An antibody Fv against a putative pre-16S rRNA nuclease

The antibody covered a patch of the putative pre-16S rRNA nuclease made up of a hydrophobic strand, the loop leading into it, a neighbouring helix and the N-terminus. All structures and binding effects described here were computed, and none was measured.

Target sequence: MIPTTLAIDFGTVRIGLAVSRATLADPLEIIPNDETVFTRIKKILSEENIEQIVVGLSEQEMAEKSRGFAAELAKHTDLPIFFTDETLSSKTVHEKLQTAKKSKRSGHIDHFAAAEFLQQWIDNQEAGV

Starting antibody: VH: EVQLVQSGAEVKKPGESLKISCKGSGYDSTYYYLGWVRQMPGKGLEWMGLIRPYDSNTEYSPSFQGQVTISADKSITTAYLQWSSLKASDTAMYYCARVKIYTVGGTISWGQGTLVTVSS VL: DIVMTQTPLSSPVTLGQPASISCRSSQSLYKEGYGDQLSWLQQRPGQPPRLLIYEASNRASGVPDRFSGSGAGTDFTLKISRVEAEDVGVYYCMQILQLPLTFGGGTKVEIK

The predicted pose of the binder on its target:
Amino acid sequence: MIPTTLAIDFGTVRIGLAVSRATLADPLEIIPNDETVFTRIKKILSEENIEQIVVGLSEQEMAEKSRGFAAELAKHTDLPIFFTDETLSSKTVHEKLQTAKKSKRSGHIDHFAAAEFLQQWIDNQEAGV
Amino acid sequence: EVQLVQSGAEVKKPGESLKISCKGSGYDSTYYYLGWVRQMPGKGLEWMGLIRPYDSNTEYSPSFQGQVTISADKSITTAYLQWSSLKASDTAMYYCARVKIYTVGGTISWGQGTLVTVSS
Amino acid sequence: DIVMTQTPLSSPVTLGQPASISCRSSQSLYKEGYGDQLSWLQQRPGQPPRLLIYEASNRASGVPDRFSGSGAGTDFTLKISRVEAEDVGVYYCMQILQLPLTFGGGTKVEIK
């Protein structure tokens, strides 16, 4: 049984969040990446009964910033923090949203991107240890 | 503050069974590993195995596989180390450890130790 | 299994002088995204082990800054810039890259 997981799609301005229980990942919310970000995340960890965290790694420079964010997050929580590659998931999300109504494509999608790579991460955990 | 409190010292005879415990506190997460480490008199540290209490995922070091049983009760945040038949060579200090592995910022916390003496 | 080799086996040191302990692993301990999965432990006489350094170079909470870790890949060093009486004990390196977890053989630091 996979622990309740929070996925974090890191961005320098905004952070997309998704949560999974058992085998399904759902978008949760988007929060600002400002000085309150770790306080907001800690509140979500408690309210959603999160048992582990996964941080998406994108390309090159953004991946380095995501690793730095995760290292700082590790100072604020005792929960385990893992990484997963989100480049394929992000492309898939953008492709799926291109077939949706234009109004959805003009909105912020960070939490949908988080849900997509969280779902892939969960599926990989069940396929192998 | 993470604290691991182990059961008290044991004096046993060869062939007897034994189960020692390690109770954790000071953390809210149930997703962590509890492990057992043996230190024979005057010797270094030897990793025996670990368990993740959340799902009872258990891994033994090869030399301890089949020699001991590691188990957990997540409802009371406790791990156990068990022998079905003790040998004199089991005389050692046994440490419990809480390990965060496969994660960012992986760390380890230690219990106070349980001295097990096995002699005729 | 990853073999961890420590040198020296014993390091007698004059109070206030530096100490340096080497640890070598049989394979790289680096894990992409997670850094070098090498920890240093201190075991004072009659006490349980205590975490000093994690991820090769990060001091654990409450560890004095006279302790520092360095190195990468397969070669790691623990340094004590000025040894104090409370630093007497045995120091272990430990890898947490893969199961089974393994320790170095230990280095005894003592005051001469």

Residues were numbered sequentially along each chain, without an antibody numbering scheme. In the starting model, heavy-chain Thr103 and Val104 in CDR-H3 lay against the target strand around Ile81, while heavy-chain Arg98 and Lys100 paired with target Asp78. Heavy-chain Tyr31 and Tyr54 rested on target Pro3. Light-chain Tyr34 covered target Phe82 and Phe83, and light-chain Glu32 formed a salt bridge with target Arg67. Each variant was compared with the baseline, the best design up to that point.

Heavy-chain Lys100→Thr was predicted to be harmful. The lysine had formed a salt bridge with target Asp78 and a hydrogen bond to its backbone. The variant could not be placed reliably on the target, but a short, neutral threonine probably could not replace those bonds. Lysine stayed.

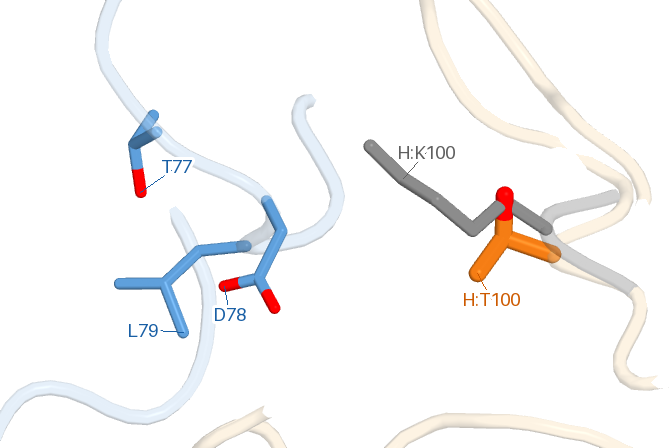
Heavy-chain Lys100→Thr, with the old side chain in gray, the new one in orange, and target Thr77, Asp78 and Leu79 in blue. Each close-up shows one of several predicted models, with close polar atoms joined by dashes; the description keeps to bonds found in a majority of the models.

For heavy-chain Tyr102→Trp, the predicted effect was harmful. This CDR-H3 tyrosine had only grazed target Ile81 and Phe82, and the tryptophan variant had no dependable binding geometry. With little direct contact to lose, the larger ring may instead have crowded the loop.

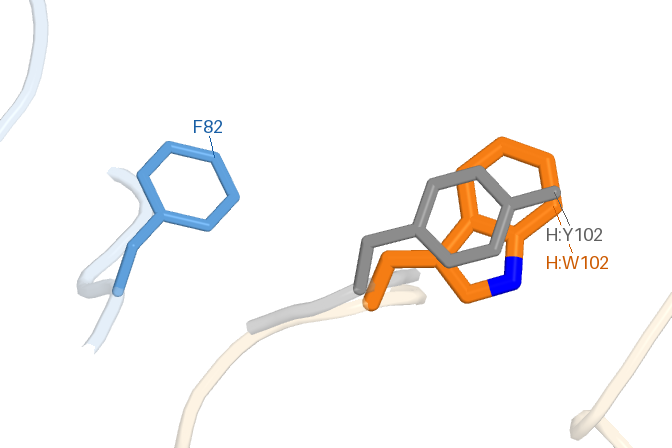
Heavy-chain Tyr102→Trp beside target Phe82.

Heavy-chain Tyr102→Gly was predicted to be helpful and entered the baseline. Glycine merely brushed target Phe82, so new contacts did not explain the gain. Taken with the tryptophan result, it suggested that less bulk, or a more flexible backbone, let the neighbouring loop residues settle against the strand.

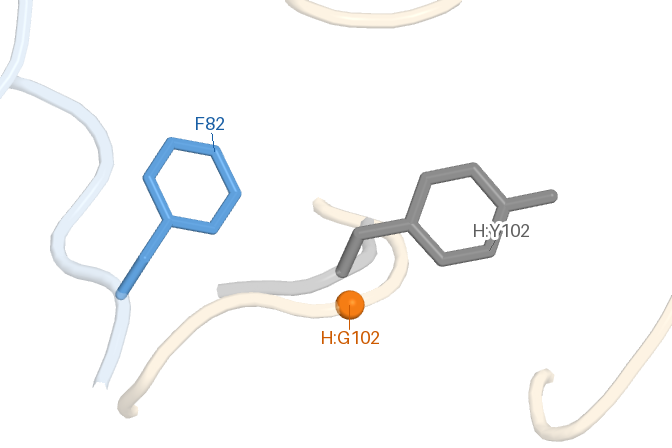
Heavy-chain Tyr102→Gly beside target Phe82.

Heavy-chain Lys100→Arg came out as harmful in the prediction. Arginine kept the positive charge that had paired with target Asp78, yet the variant's placement was uncertain. Charge alone was apparently insufficient, perhaps because the longer side chain and broad guanidinium group fitted less well than lysine.

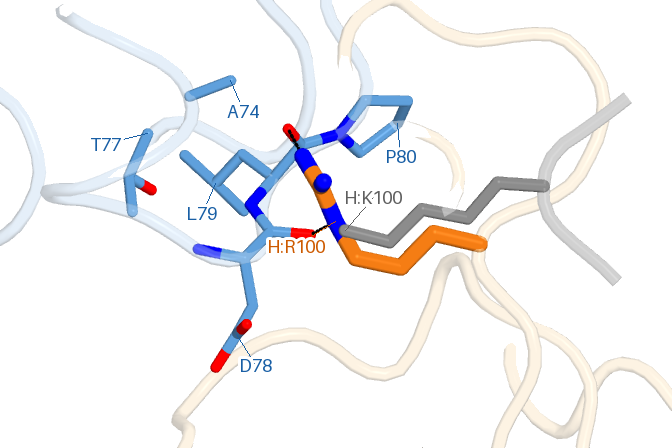
Heavy-chain Lys100→Arg near target Ala74, Asp78 and Pro80.

The mutation Tyr31→Met, in heavy-chain CDR-H1, was predicted to be very harmful. In the baseline, the tyrosine lay against target Pro3 and Phe82, whereas the variant gave no trustworthy complex. Flat aromatic rings pack well against proline and phenylalanine, and flexible methionine was probably a poor substitute despite being hydrophobic.

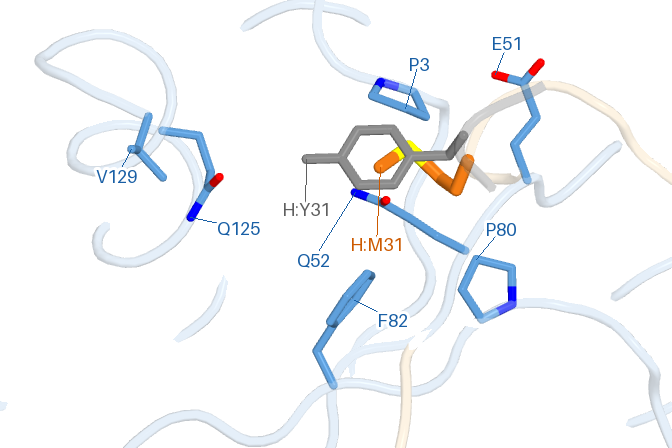
Heavy-chain Tyr31→Met, laid onto the earlier design's pose, near target Pro3, Pro80 and Phe82.

A strongly harmful effect was predicted for heavy-chain Val104→Tyr. Valine had nestled among target Ala70, Ile81 and Phe83, between helix and strand, with a backbone-to-backbone hydrogen bond to Ile81. No reliable arrangement emerged for tyrosine, which was probably too large to occupy that space while preserving the backbone pairing.

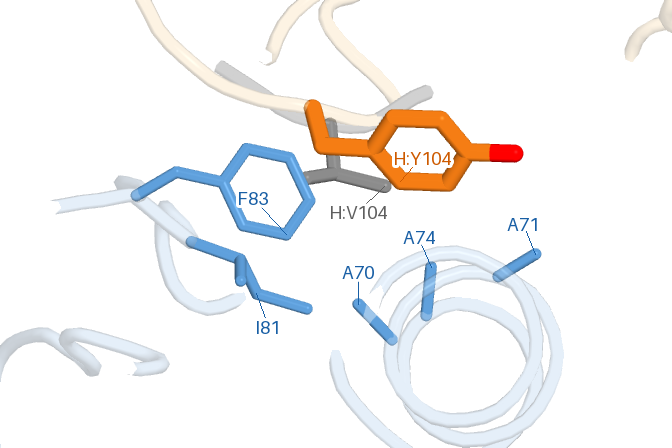
Heavy-chain Val104→Tyr among target Ala70, Ala74, Ile81 and Phe83.

Light-chain Gly33→Asp was predicted to be helpful and was carried forward. This CDR-L1 glycine had scarcely reached target Arg67 and Phe83. Aspartate formed a salt bridge with Arg67 and packed against target Leu57 and Phe83. The gain plausibly came from adding both a complementary charge and packing surface where there had been no side chain.

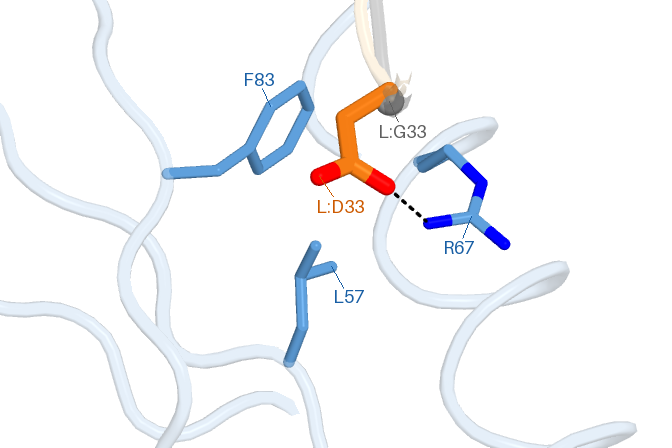
Light-chain Gly33→Asp with target Leu57, Arg67 and Phe83.

Together, heavy-chain Tyr31→Arg/Lys100→Val were predicted to be very harmful. The pair removed both the ring that now rested on target Pro80 and Phe82 and the amine that bonded to target Asp78. The variant's position could not be established, and although either loss could have mattered, their shares were inseparable.

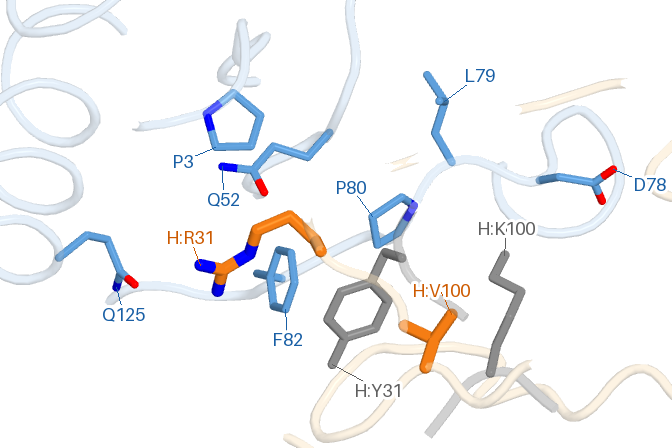
Heavy-chain Tyr31→Arg/Lys100→Val near target Pro3, Asp78, Pro80 and Phe82.

Heavy-chain Thr103→Phe was highly harmful, according to the prediction. Threonine had packed against target Pro80 and hydrogen-bonded to the backbone of target Ile81. The new complex was too uncertain to interpret, but phenylalanine had no hydroxyl to offer and may also have been too bulky so near the strand.

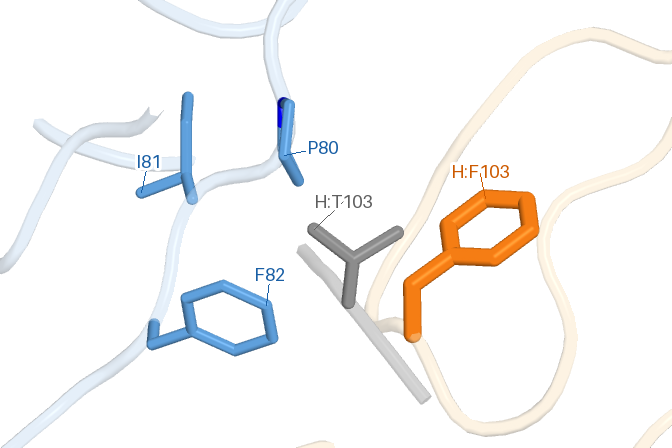
Heavy-chain Thr103→Phe, laid onto the earlier design's pose, beside target Pro80, Ile81 and Phe82.

Heavy-chain Asp28→Lys/Tyr54→Arg was predicted to be helpful, and both mutations joined the baseline. Position 28, in CDR-H1, made no lasting target contact with either side chain. In CDR-H2, Tyr54 had by now only skimmed target Met1, and Arg54 only skimmed target Pro3. These contacts did not account for the gain. Added positive charge might have suited the region around target Asp78, but this comparison could credit neither mutation alone.

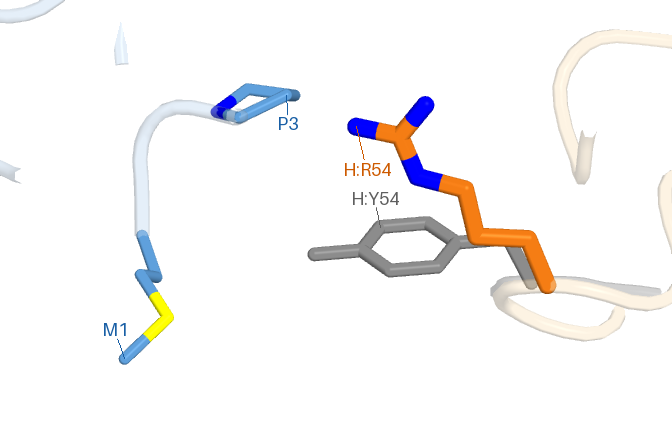
Heavy-chain Tyr54→Arg near target Met1 and Pro3.

On this baseline, heavy-chain Lys100→Thr was predicted to be harmful. Threonine made no steady contact, giving up lysine's salt bridge and hydrogen bond to target Asp78. Heavy-chain Arg98 also lost its bridge to Asp78, and heavy-chain Thr103 no longer packed against target Pro80. Heavy-chain Lys28 and Ser29 gained backbone hydrogen bonds with Asp78, apparently without making up the loss. Lys100 thus seemed to help position its neighbours as well.

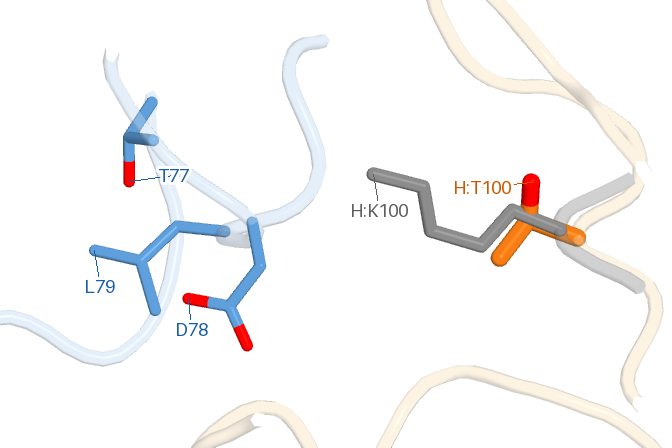
Heavy-chain Lys100→Thr beside target Thr77, Asp78 and Leu79.

The prediction for heavy-chain Thr103→Gln was a very harmful one. Glutamine kept the packing against target Pro80 and added target Phe82, but the hydrogen bond to the target Ile81 backbone disappeared. Being polar was evidently not enough: threonine's short side chain probably held its hydroxyl at a distance that glutamine's amide overshot.

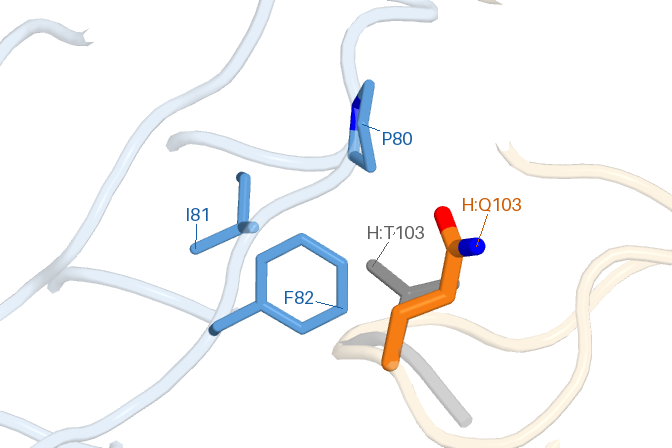
Heavy-chain Thr103→Gln with target Pro80, Ile81 and Phe82.

Heavy-chain Tyr31→His/Thr103→Val was predicted to be harmful. Histidine preserved the ring contacts with target Pro80 and Phe82. Valine, shaped much like threonine but lacking its hydroxyl, packed against those same residues and lost the bond to the target Ile81 backbone. That loss was a plausible cause, although a cost from histidine could not be excluded.

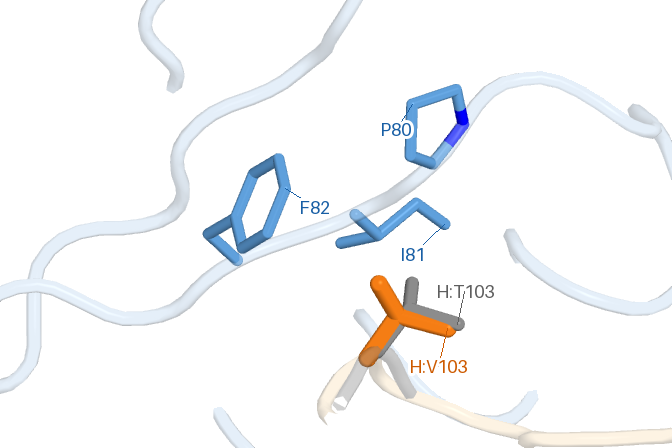
Heavy-chain Thr103→Val with target Pro80, Ile81 and Phe82.

The combination heavy-chain Lys100→Thr/light-chain Asp33→Phe was predicted to be severely harmful. Phenylalanine still lay against target Leu57 and Phe83 but could not form the salt bridge with target Arg67. Heavy-chain positions 100 and 98 again lost their hold on target Asp78, while heavy-chain Lys28 gained a backbone hydrogen bond there. Because Lys100→Thr alone had cost less, the light-chain mutation probably added harm through its missing charge.

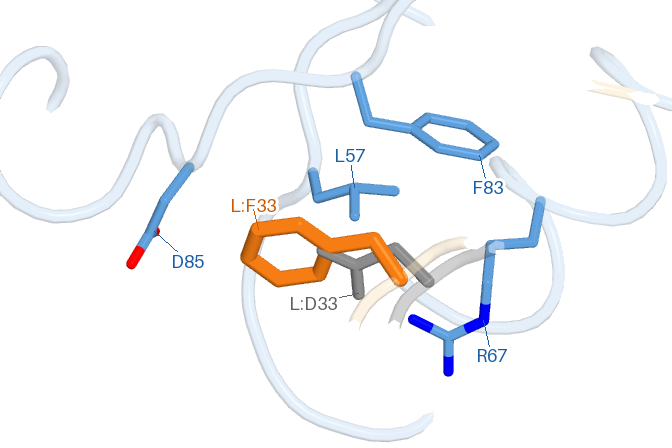
Light-chain Asp33→Phe among target Leu57, Arg67, Phe83 and Asp85.

Light-chain Tyr34→Pro/Tyr54→Glu had a strongly harmful predicted effect. Tyr34 had covered target Phe82 and Phe83 and hydrogen-bonded to the Phe83 backbone, whereas proline hardly touched Phe83. Light-chain position 54, in the framework, lost a faint contact with target Lys75. Packing also disappeared between heavy-chain Val104 and target Ala70 and between light-chain Asp33 and target Leu57, though light-chain Glu32 regained its bridge to target Arg67. Proline seemed the likelier cause, but neither mutation was tested alone.

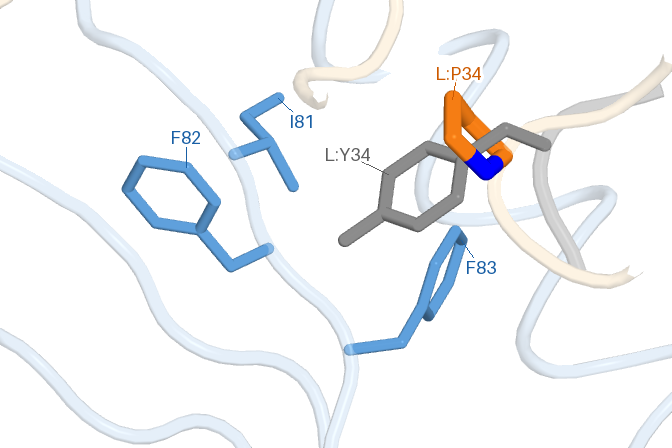
Light-chain Tyr34→Pro beside target Ile81, Phe82 and Phe83.

Heavy-chain Arg54→Tyr was predicted to be harmful, so arginine stayed. Where arginine had just grazed target Pro3, tyrosine packed against target Met1, Ile2 and Pro3 and hydrogen-bonded to the Ile2 backbone. Heavy-chain Tyr32 gained hydrogen bonds to target Asp78, and heavy-chain Tyr31 shifted from target Pro80 to Pro3. The richer contacts did not explain the outcome, though the lost charge or shifted packing might have mattered. The reversal supported a contribution from Arg54 and left that of heavy-chain Lys28 unresolved.

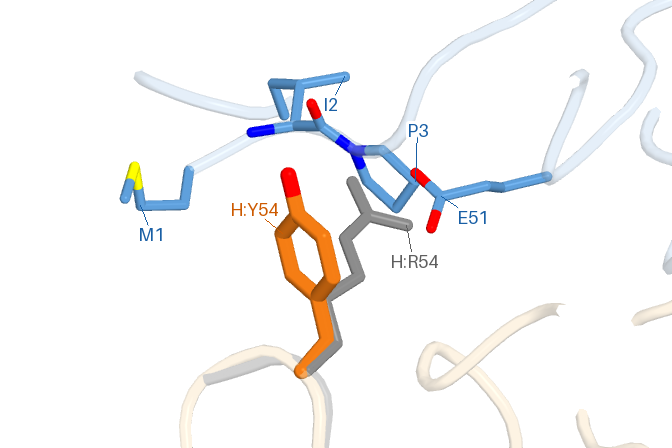
Heavy-chain Arg54→Tyr, with the old binder laid onto the new pose, near target Met1, Ile2, Pro3 and Glu51.

The best design overall carried heavy-chain Asp28→Lys/Tyr54→Arg/Tyr102→Gly and light-chain Gly33→Asp. It was predicted to be far better than the start, and its interface was modelled with moderate confidence.

Final antibody: VH: EVQLVQSGAEVKKPGESLKISCKGSGYKSTYYYLGWVRQMPGKGLEWMGLIRPRDSNTEYSPSFQGQVTISADKSITTAYLQWSSLKASDTAMYYCARVKIGTVGGTISWGQGTLVTVSS VL: DIVMTQTPLSSPVTLGQPASISCRSSQSLYKEDYGDQLSWLQQRPGQPPRLLIYEASNRASGVPDRFSGSGAGTDFTLKISRVEAEDVGVYYCMQILQLPLTFGGGTKVEIK

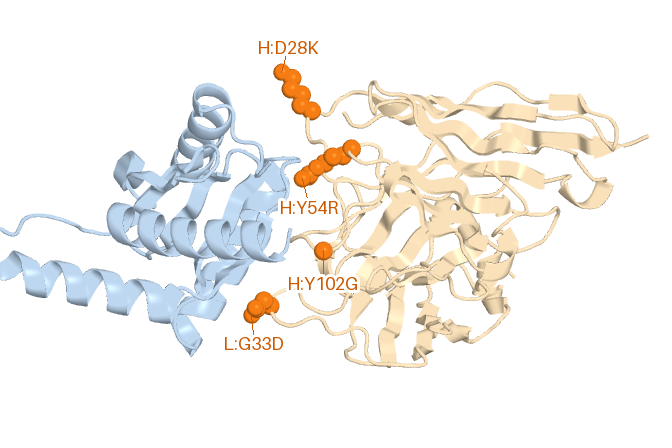
The whole final complex, with the target in pale blue, the antibody in pale orange and side chains that differ from the start as orange spheres.

The predictions favored a binder that met the target strand with compact side chains and hydrogen bonds to its backbone. Heavy-chain Thr103 supplied a hydroxyl for target Ile81, heavy-chain Val104 fitted between helix and strand, and glycine was preferred beside them at position 102. Aromatic rings flanked this core, with heavy-chain Tyr31 on target Pro80 and Phe82, and light-chain Tyr34 on target Phe82 and Phe83.

Complementary charges were favored on either side: heavy-chain Arg98 and specifically lysine at position 100 for target Asp78, and light-chain Asp33 for target Arg67. Arginine was also preferred to tyrosine at heavy-chain position 54, despite touching less. The changes to avoid were large rings at heavy-chain positions 102 to 104, removal of the flanking tyrosines, and any packing that came at the price of a salt bridge or a hydrogen bond to the strand.